Biochemist: The target is the PpiC domain of the chaperone SurA from Bordetella avium: VTQTHARHILIKTSAVMSDQQARQRLEQVRQRLESGSAKFEDMARQYSQDATAPQGGDLGWVNPGEMVPSFEAAMNSLKPGEISQPVESPFGWHLVQVLE

The starting binder is a nanobody, numbered sequentially rather than by an antibody scheme: QWQLVESGGGLVQAGGSLRLSCTASGRTISTVSMGWYRQTAGNEREWVAYIDTGGYTRYADSVKGRFTISRDNAKNTVYLQMNSLKPEDTAVYYCAAYEWDPFRPVDVRPRISWGQGTPVTVSS

Co-folded model of the target and the binder:
């Protein structure tokens, strides 16, 4: 059984936040993370709407089957350190990073 | 303990319509969010549609404009109306019920209850 340590940033869609707007915002955040101009944990505190935001988006160690399938599929496709492209879920859009 | 039972699947020609039902027993669906997923052999389950307790709906891009999720709390049933069906919609469709920890509701970490699935085949 392989556990994955991951963190994420969620932007929820709503009547005032479209799929396109959420994706665009996360793409901008991703570019700042990839360039090194921002830290993931700070971006999570600033932008994430998930309960993990105050902890930098940290999900802790994740066992197989714990996450919604679309999120888990994206998480499992990442190499350690890698930050995903924006990922769709039933709740909105995410950036996901596998830490180990 | 509760159970989710899907029905309404079958064979349909491209361009046709089907309505899937998911009836719950043991618990009421009025207090939980519901969704539909689909799965083809050798692939992971793909999210299709979501409806929360207040009736807000979301759809995967691949089905927007063609599929509609709805709920009838009095019948303890969730529906998926599938119109303009395409061969690529062929899959086993699963109903899902979502429950979160009320103190730490991490969105991507719900407890999901799954149905057994109902097969849908769309022929060209």
């Amino acid at each position: 059984v392989t556990q994955t340590h991951a963190r994420h940033i969620l932007i929820k869609t709503s009547a005032v936040m479209s799929d396109q707007q959420a994706r665009q915002r996360l793409e901008q955040v991703r570019q700042r993370l990839e360039s090194g101009s921002a830290k993931f944990e700070d971006m999570a505190r600033q932008y994430s709407q998930d309960a993990t935001a105050p902890q930098g988006g940290d999900l802790g160690w994740v066992n197989p089957g714990e996450m919604v399938p679309s999120f888990e599929a994206a998480m499992n496709s990442l190499k350690p350190g890698e930050i995903s492209q924006p990922v769709e879920s039933p709740f909105g859009w995410h950036l996901v990073q596998v830490l180990e | 303990q509760w159970q989710l039972v899907e029905s309404g699947g079958g064979l349909v020609q491209a361009g046709g319509s089907l309505r899937l039902s998911c009836t719950a027993s043991g618990r009421t669906i009025s207090t939980v969010s519901m969704g539909w997923y689909r799965q083809t052999a050798g692939n992971e389950r793909e999210w299709v549609a979501y409806i929360d307790t207040g009736g807000y709906t979301r759809y995967a891009d691949s089905v927007k404009g063609r599929f509609t999720i709805s709920r009838d709390n009095a019948k303890n049933t969730v529906y998926l109306q599938m119109n303009s069906l395409k061969p690529e919609d062929t899959a086993v469709y699963y109903c899902a019920a979502y429950e979160w920890d009320p103190f730490r509701p991490v969105d991507v970490r719900p407890r999901i209850s799954w149905g057994q699935g109902t097969p849908v085949t769309v022929s060209s």

How does it sit?

Structural biologist: Every structure and outcome here is computed, not measured. The binder's CDR2 lies against the target's Glu88 to Gly92 loop and reaches Thr13 and Asp19. CDR3 spans the target's Phe91, Asp50 and the stretch from Glu66 to Val68, while framework residues cover target Pro69.

Biochemist: Is it a worse binder after R109N?

Structural biologist: Yes, it is predicted to bind far worse. In CDR3, Arg109 forms a salt bridge with target Glu66, hydrogen-bonds to the Leu59 backbone and rests against Met67. The shorter, neutral asparagine loses all of that, and the binder shifts position.

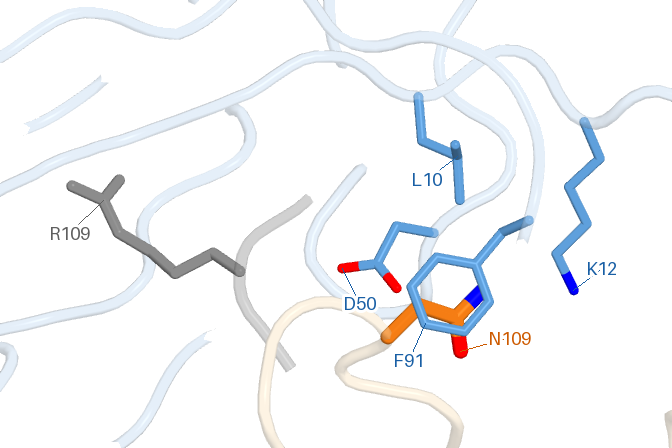
R109N near target Asp50 and Phe91, with the old binder overlaid on the new pose, the old side chain gray, the new one orange and target residues blue. In every panel, a dashed line is a polar contact in that particular model; some don't hold up in repeat predictions, and the text doesn't count them.

Biochemist: Should I worry that W100D might wreck binding?

Structural biologist: Binding is predicted to worsen. Trp100 in CDR3 leans on target Phe91, whereas aspartate finds no lasting contact. A small, charged group is probably a poor partner for that ring.

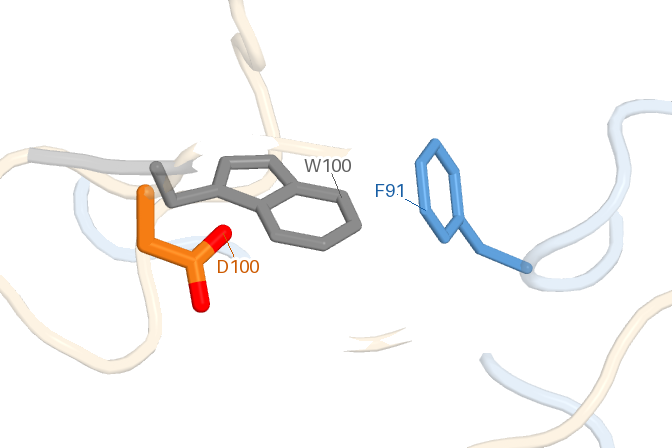
W100D beside target Phe91.

Biochemist: Is V108S likely to strengthen binding?

Structural biologist: No, it is expected to weaken it. Val108 in CDR3 nestles among target His8, Leu59, Met67 and Phe71, with a backbone hydrogen bond to Val68. Serine loses that bond and only skims this largely nonpolar patch.

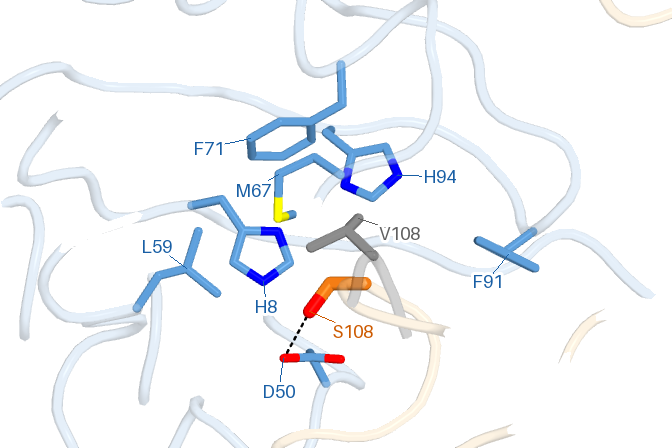
V108S among target His8, Leu59, Met67 and Phe71.

Biochemist: How would R58L change engagement with the target?

Structural biologist: It greatly weakens predicted engagement. Arg58 in CDR2 forms salt bridges with target Asp19 and Glu88, and hydrogen-bonds to Thr13 and the backbone of Ser89 and Pro90. Leucine's side chain can do neither, and the variant cannot be placed reliably.

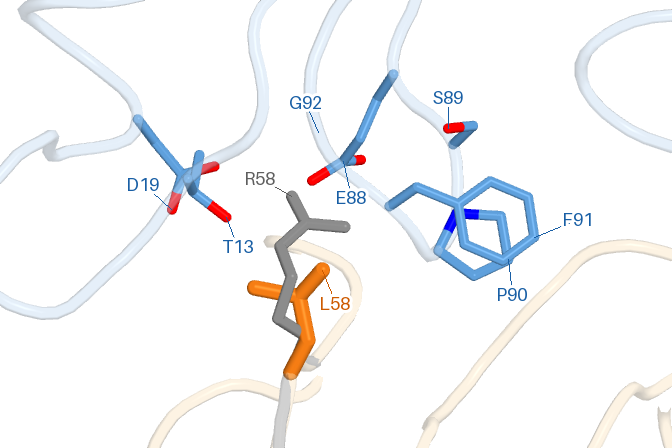
R58L overlaid on the earlier pose, near target Thr13, Asp19 and Glu88.

Biochemist: Does Y50Q make a worse binder than the working design?

Structural biologist: Yes, far worse in the prediction. The binder's Tyr50, in CDR2, lies against target Pro90 and Phe91. With glutamine no dependable arrangement emerges, perhaps because the ring's broad packing surface is gone.

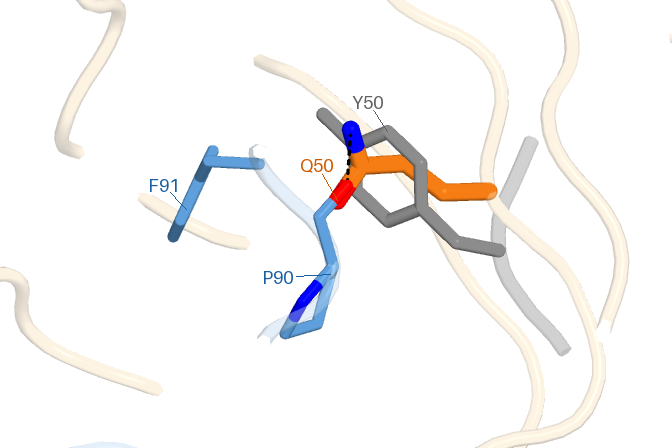
Y50Q beside target Pro90 and Phe91.

Biochemist: I'm worried D107N might hurt binding. Should I be?

Structural biologist: Yes, computed binding declines. Asp107 in CDR3 pairs with target Lys12 and touches Leu10 and Phe91, though it sits near the like-charged Asp50. Asparagine keeps only the backbone hydrogen bond to Asp50, so the losses apparently outweigh any relief from repulsion.

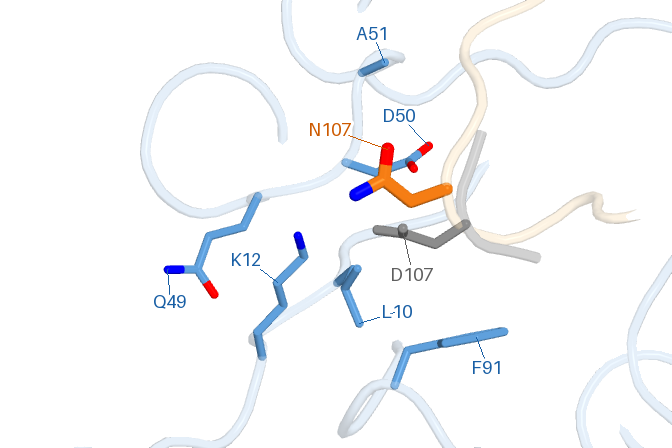
D107N near target Leu10, Lys12, Asp50 and Phe91.

Biochemist: Is R58W likely to tighten binding?

Structural biologist: No, the prediction is much weaker binding, with no trustworthy pose. Tryptophan is bulky and uncharged, so it presumably cannot replace arginine between target Asp19 and Glu88.

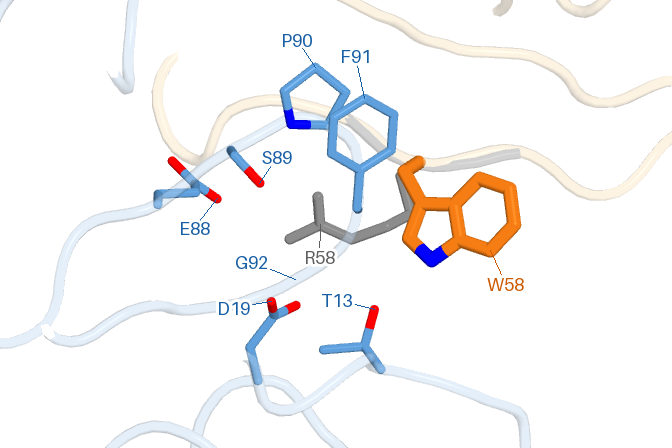
R58W overlaid on the earlier pose, near target Asp19, Glu88 and Pro90.

Biochemist: What would R104F do to engagement?

Structural biologist: It strengthens modelled engagement, and this variant becomes the working design. Arg104 in CDR3 has no stable partner, while phenylalanine settles against target Ala51. Elsewhere, binder Tyr56 gains packing against target Thr13, and binder Asp107 loses touch with target Phe91. The benefit plausibly comes from turning an unused charge into nonpolar contact.

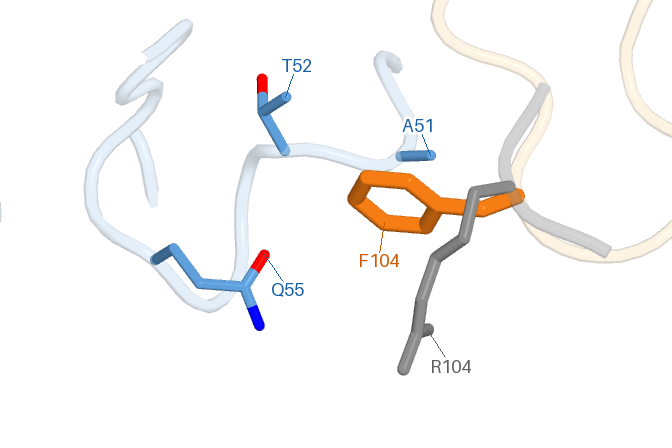
R104F near target Ala51, Thr52 and Gln55.

Biochemist: Is that design a worse binder after V106S?

Structural biologist: Yes, it is predicted to be much worse. Val106 in CDR3 rests on target Thr52, and serine trades that for a hydrogen bond to target Asp50. Although its neighbors gain some packing, the new bond seems a poor exchange, perhaps because both partners must shed water.

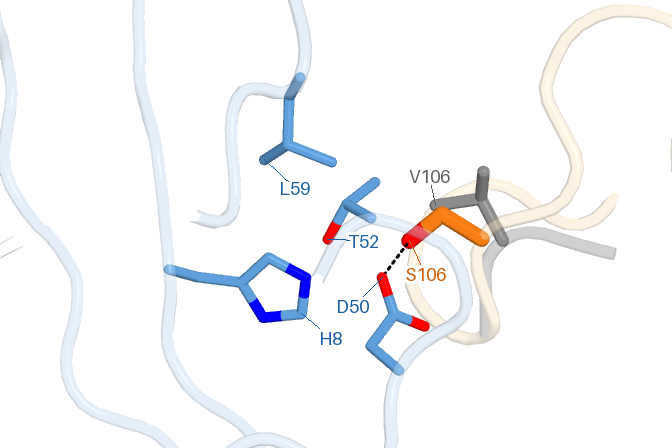
V106S near target Asp50 and Thr52.

Biochemist: Should I be concerned about P105L?

Structural biologist: Yes, predicted binding falls sharply. Pro105 in CDR3 only grazes target Asp50 and Ala51, and leucine likewise grazes Ala51, so the contacts don't explain it. Proline's rigid ring may hold the loop in shape.

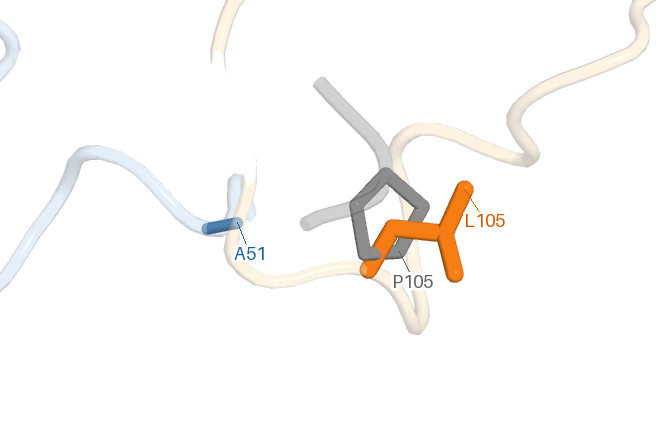
P105L beside target Ala51.

Biochemist: Is R58K likely to improve binding?

Structural biologist: No, it is expected to weaken it. Lysine keeps the salt bridges to target Asp19 and Glu88 and the bond to the Ser89 backbone, but loses the hydrogen bonds to Thr13 and Pro90. Charge seems to do part of the job, and arginine's branched head the rest.

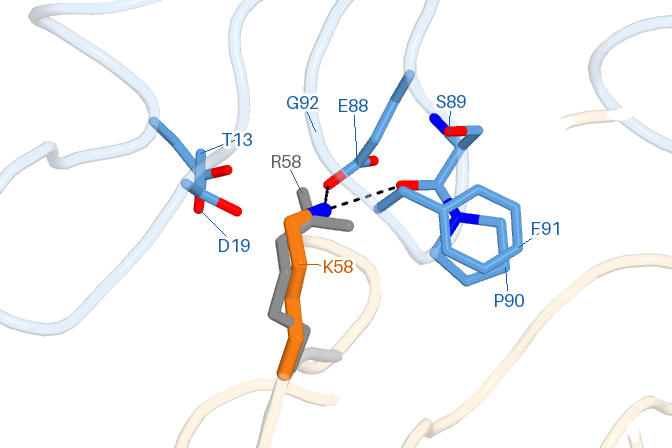
R58K near target Thr13, Asp19, Glu88 and Ser89.

Biochemist: How would R58Q alter engagement?

Structural biologist: Computed engagement weakens greatly, and the binder's placement becomes uncertain. Glutamine can donate hydrogen bonds, but probably lacks the reach and charge to serve target Asp19 and Glu88.

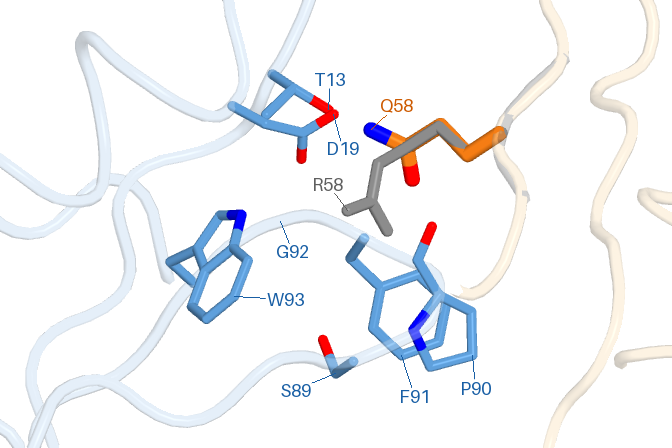
R58Q overlaid on the earlier pose, near target Thr13, Asp19 and Pro90.

Biochemist: Does Y50V bind worse than the working design?

Structural biologist: Yes, it is modelled as worse. Valine keeps tyrosine's contact with target Pro90 but no longer reaches Phe91, suggesting that size matters here as well as nonpolar character.

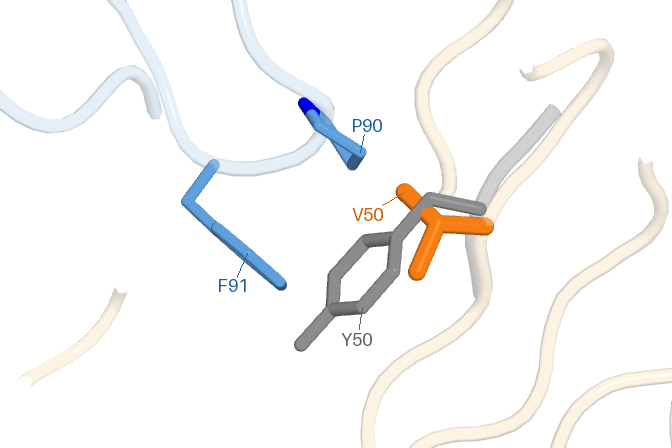
Y50V beside target Pro90 and Phe91.

Biochemist: Could V108F wreck binding?

Structural biologist: Yes, binding is predicted to worsen greatly. Phenylalanine reaches target Phe91 and His94, but gives up Leu59, and its backbone bonds to Asp50 instead of Val68. Binder Trp100 also loses target Phe91. The larger ring probably pushes CDR3 out of its seat.

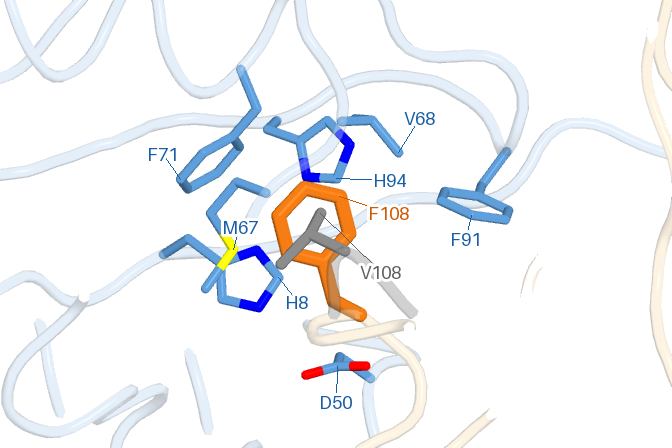
V108F among target His8, Val68, Phe91 and His94.

Biochemist: Is R109Y likely to strengthen binding?

Structural biologist: No, predicted binding weakens. Tyrosine lies along target Leu59, Val62 and Met67 and hydrogen-bonds to Glu66. That apparently cannot replace arginine's salt bridge and its bond to the Leu59 backbone.

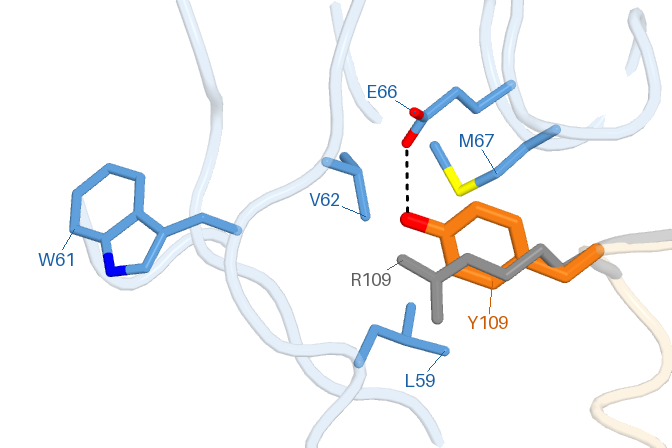
R109Y near target Leu59, Val62, Glu66 and Met67.

Biochemist: How would P105N affect engagement?

Structural biologist: It weakens modelled engagement severely. Asparagine, like proline, only brushes target Ala51. Nearby, however, binder Val108 loses its backbone bond to target Val68 and its contact with Phe71, and binder Asp107 leaves target Leu10. That again suggests proline organizes the loop.

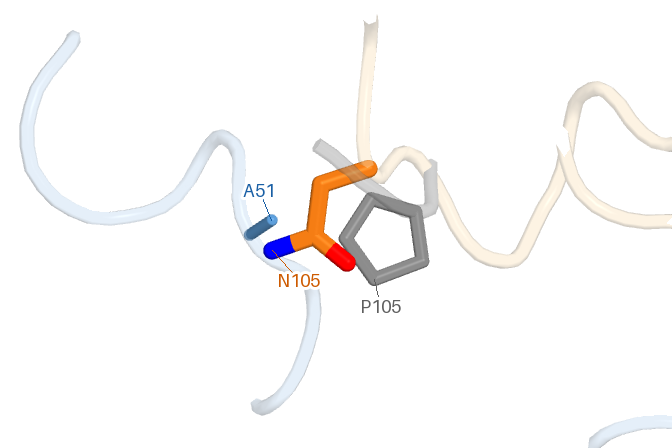
P105N beside target Ala51.

Biochemist: Is the working design a worse binder after D107A?

Structural biologist: No, it is predicted to bind better, and the mutation is kept. Alanine gives up target Lys12 and Leu10, but retains the backbone bond to Asp50, removes the like charge beside it and regains Phe91. Binder Tyr56 also gains a bond to the target's Thr13 backbone. Asparagine removes the charge too, yet fares worse, so alanine's small, nonpolar side chain may be what counts, although the asparagine variant also lacks R104F.

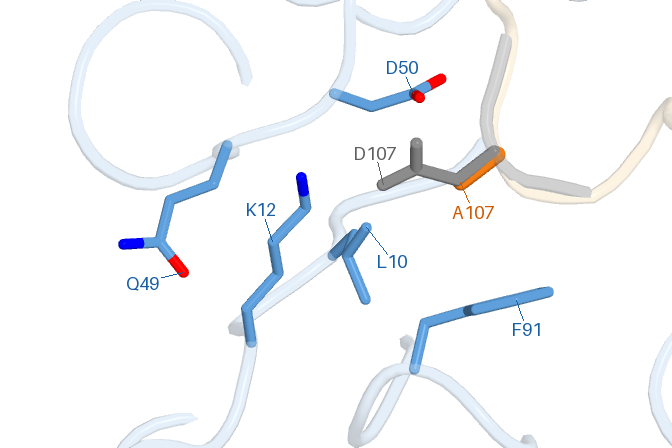
D107A near target Leu10, Lys12, Asp50 and Phe91.

Biochemist: Which design comes out best overall?

Structural biologist: R104F/D107A, which is predicted to bind better than the start, with moderate confidence in its interface: QWQLVESGGGLVQAGGSLRLSCTASGRTISTVSMGWYRQTAGNEREWVAYIDTGGYTRYADSVKGRFTISRDNAKNTVYLQMNSLKPEDTAVYYCAAYEWDPFFPVAVRPRISWGQGTPVTVSS

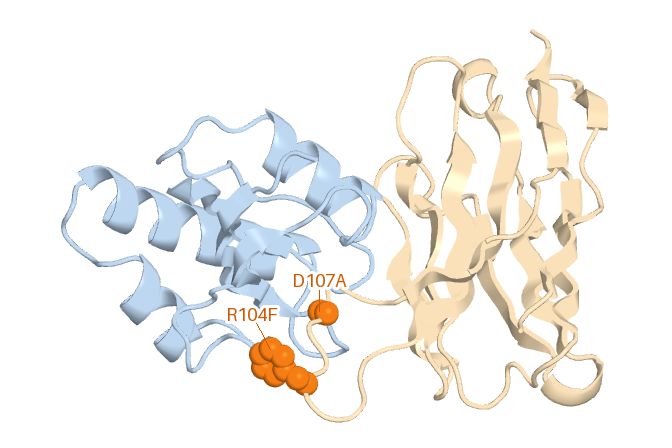
The whole complex, with the target pale blue, the binder pale orange and the R104F/D107A side chains as orange spheres.

Biochemist: So what does this target want from a binder?

Structural biologist: The predictions favor arginine at binder positions 58 and 109, where it combines salt bridges with hydrogen bonds to the target's backbone. Arg58 serves target Asp19 and Glu88, and Arg109 serves target Glu66. They also favor aromatic rings at binder positions 50 and 100, against target Phe91, and at 104, where phenylalanine ends up against target Ala51 and Thr52.

In the rest of CDR3, they prefer proline at 105, probably for loop shape, then compact nonpolar side chains: valine at 106, alanine at 107 and valine at 108. They argue against making either valine polar, putting a bulky ring at 108, replacing the proline, or assuming that lysine can stand in for Arg58.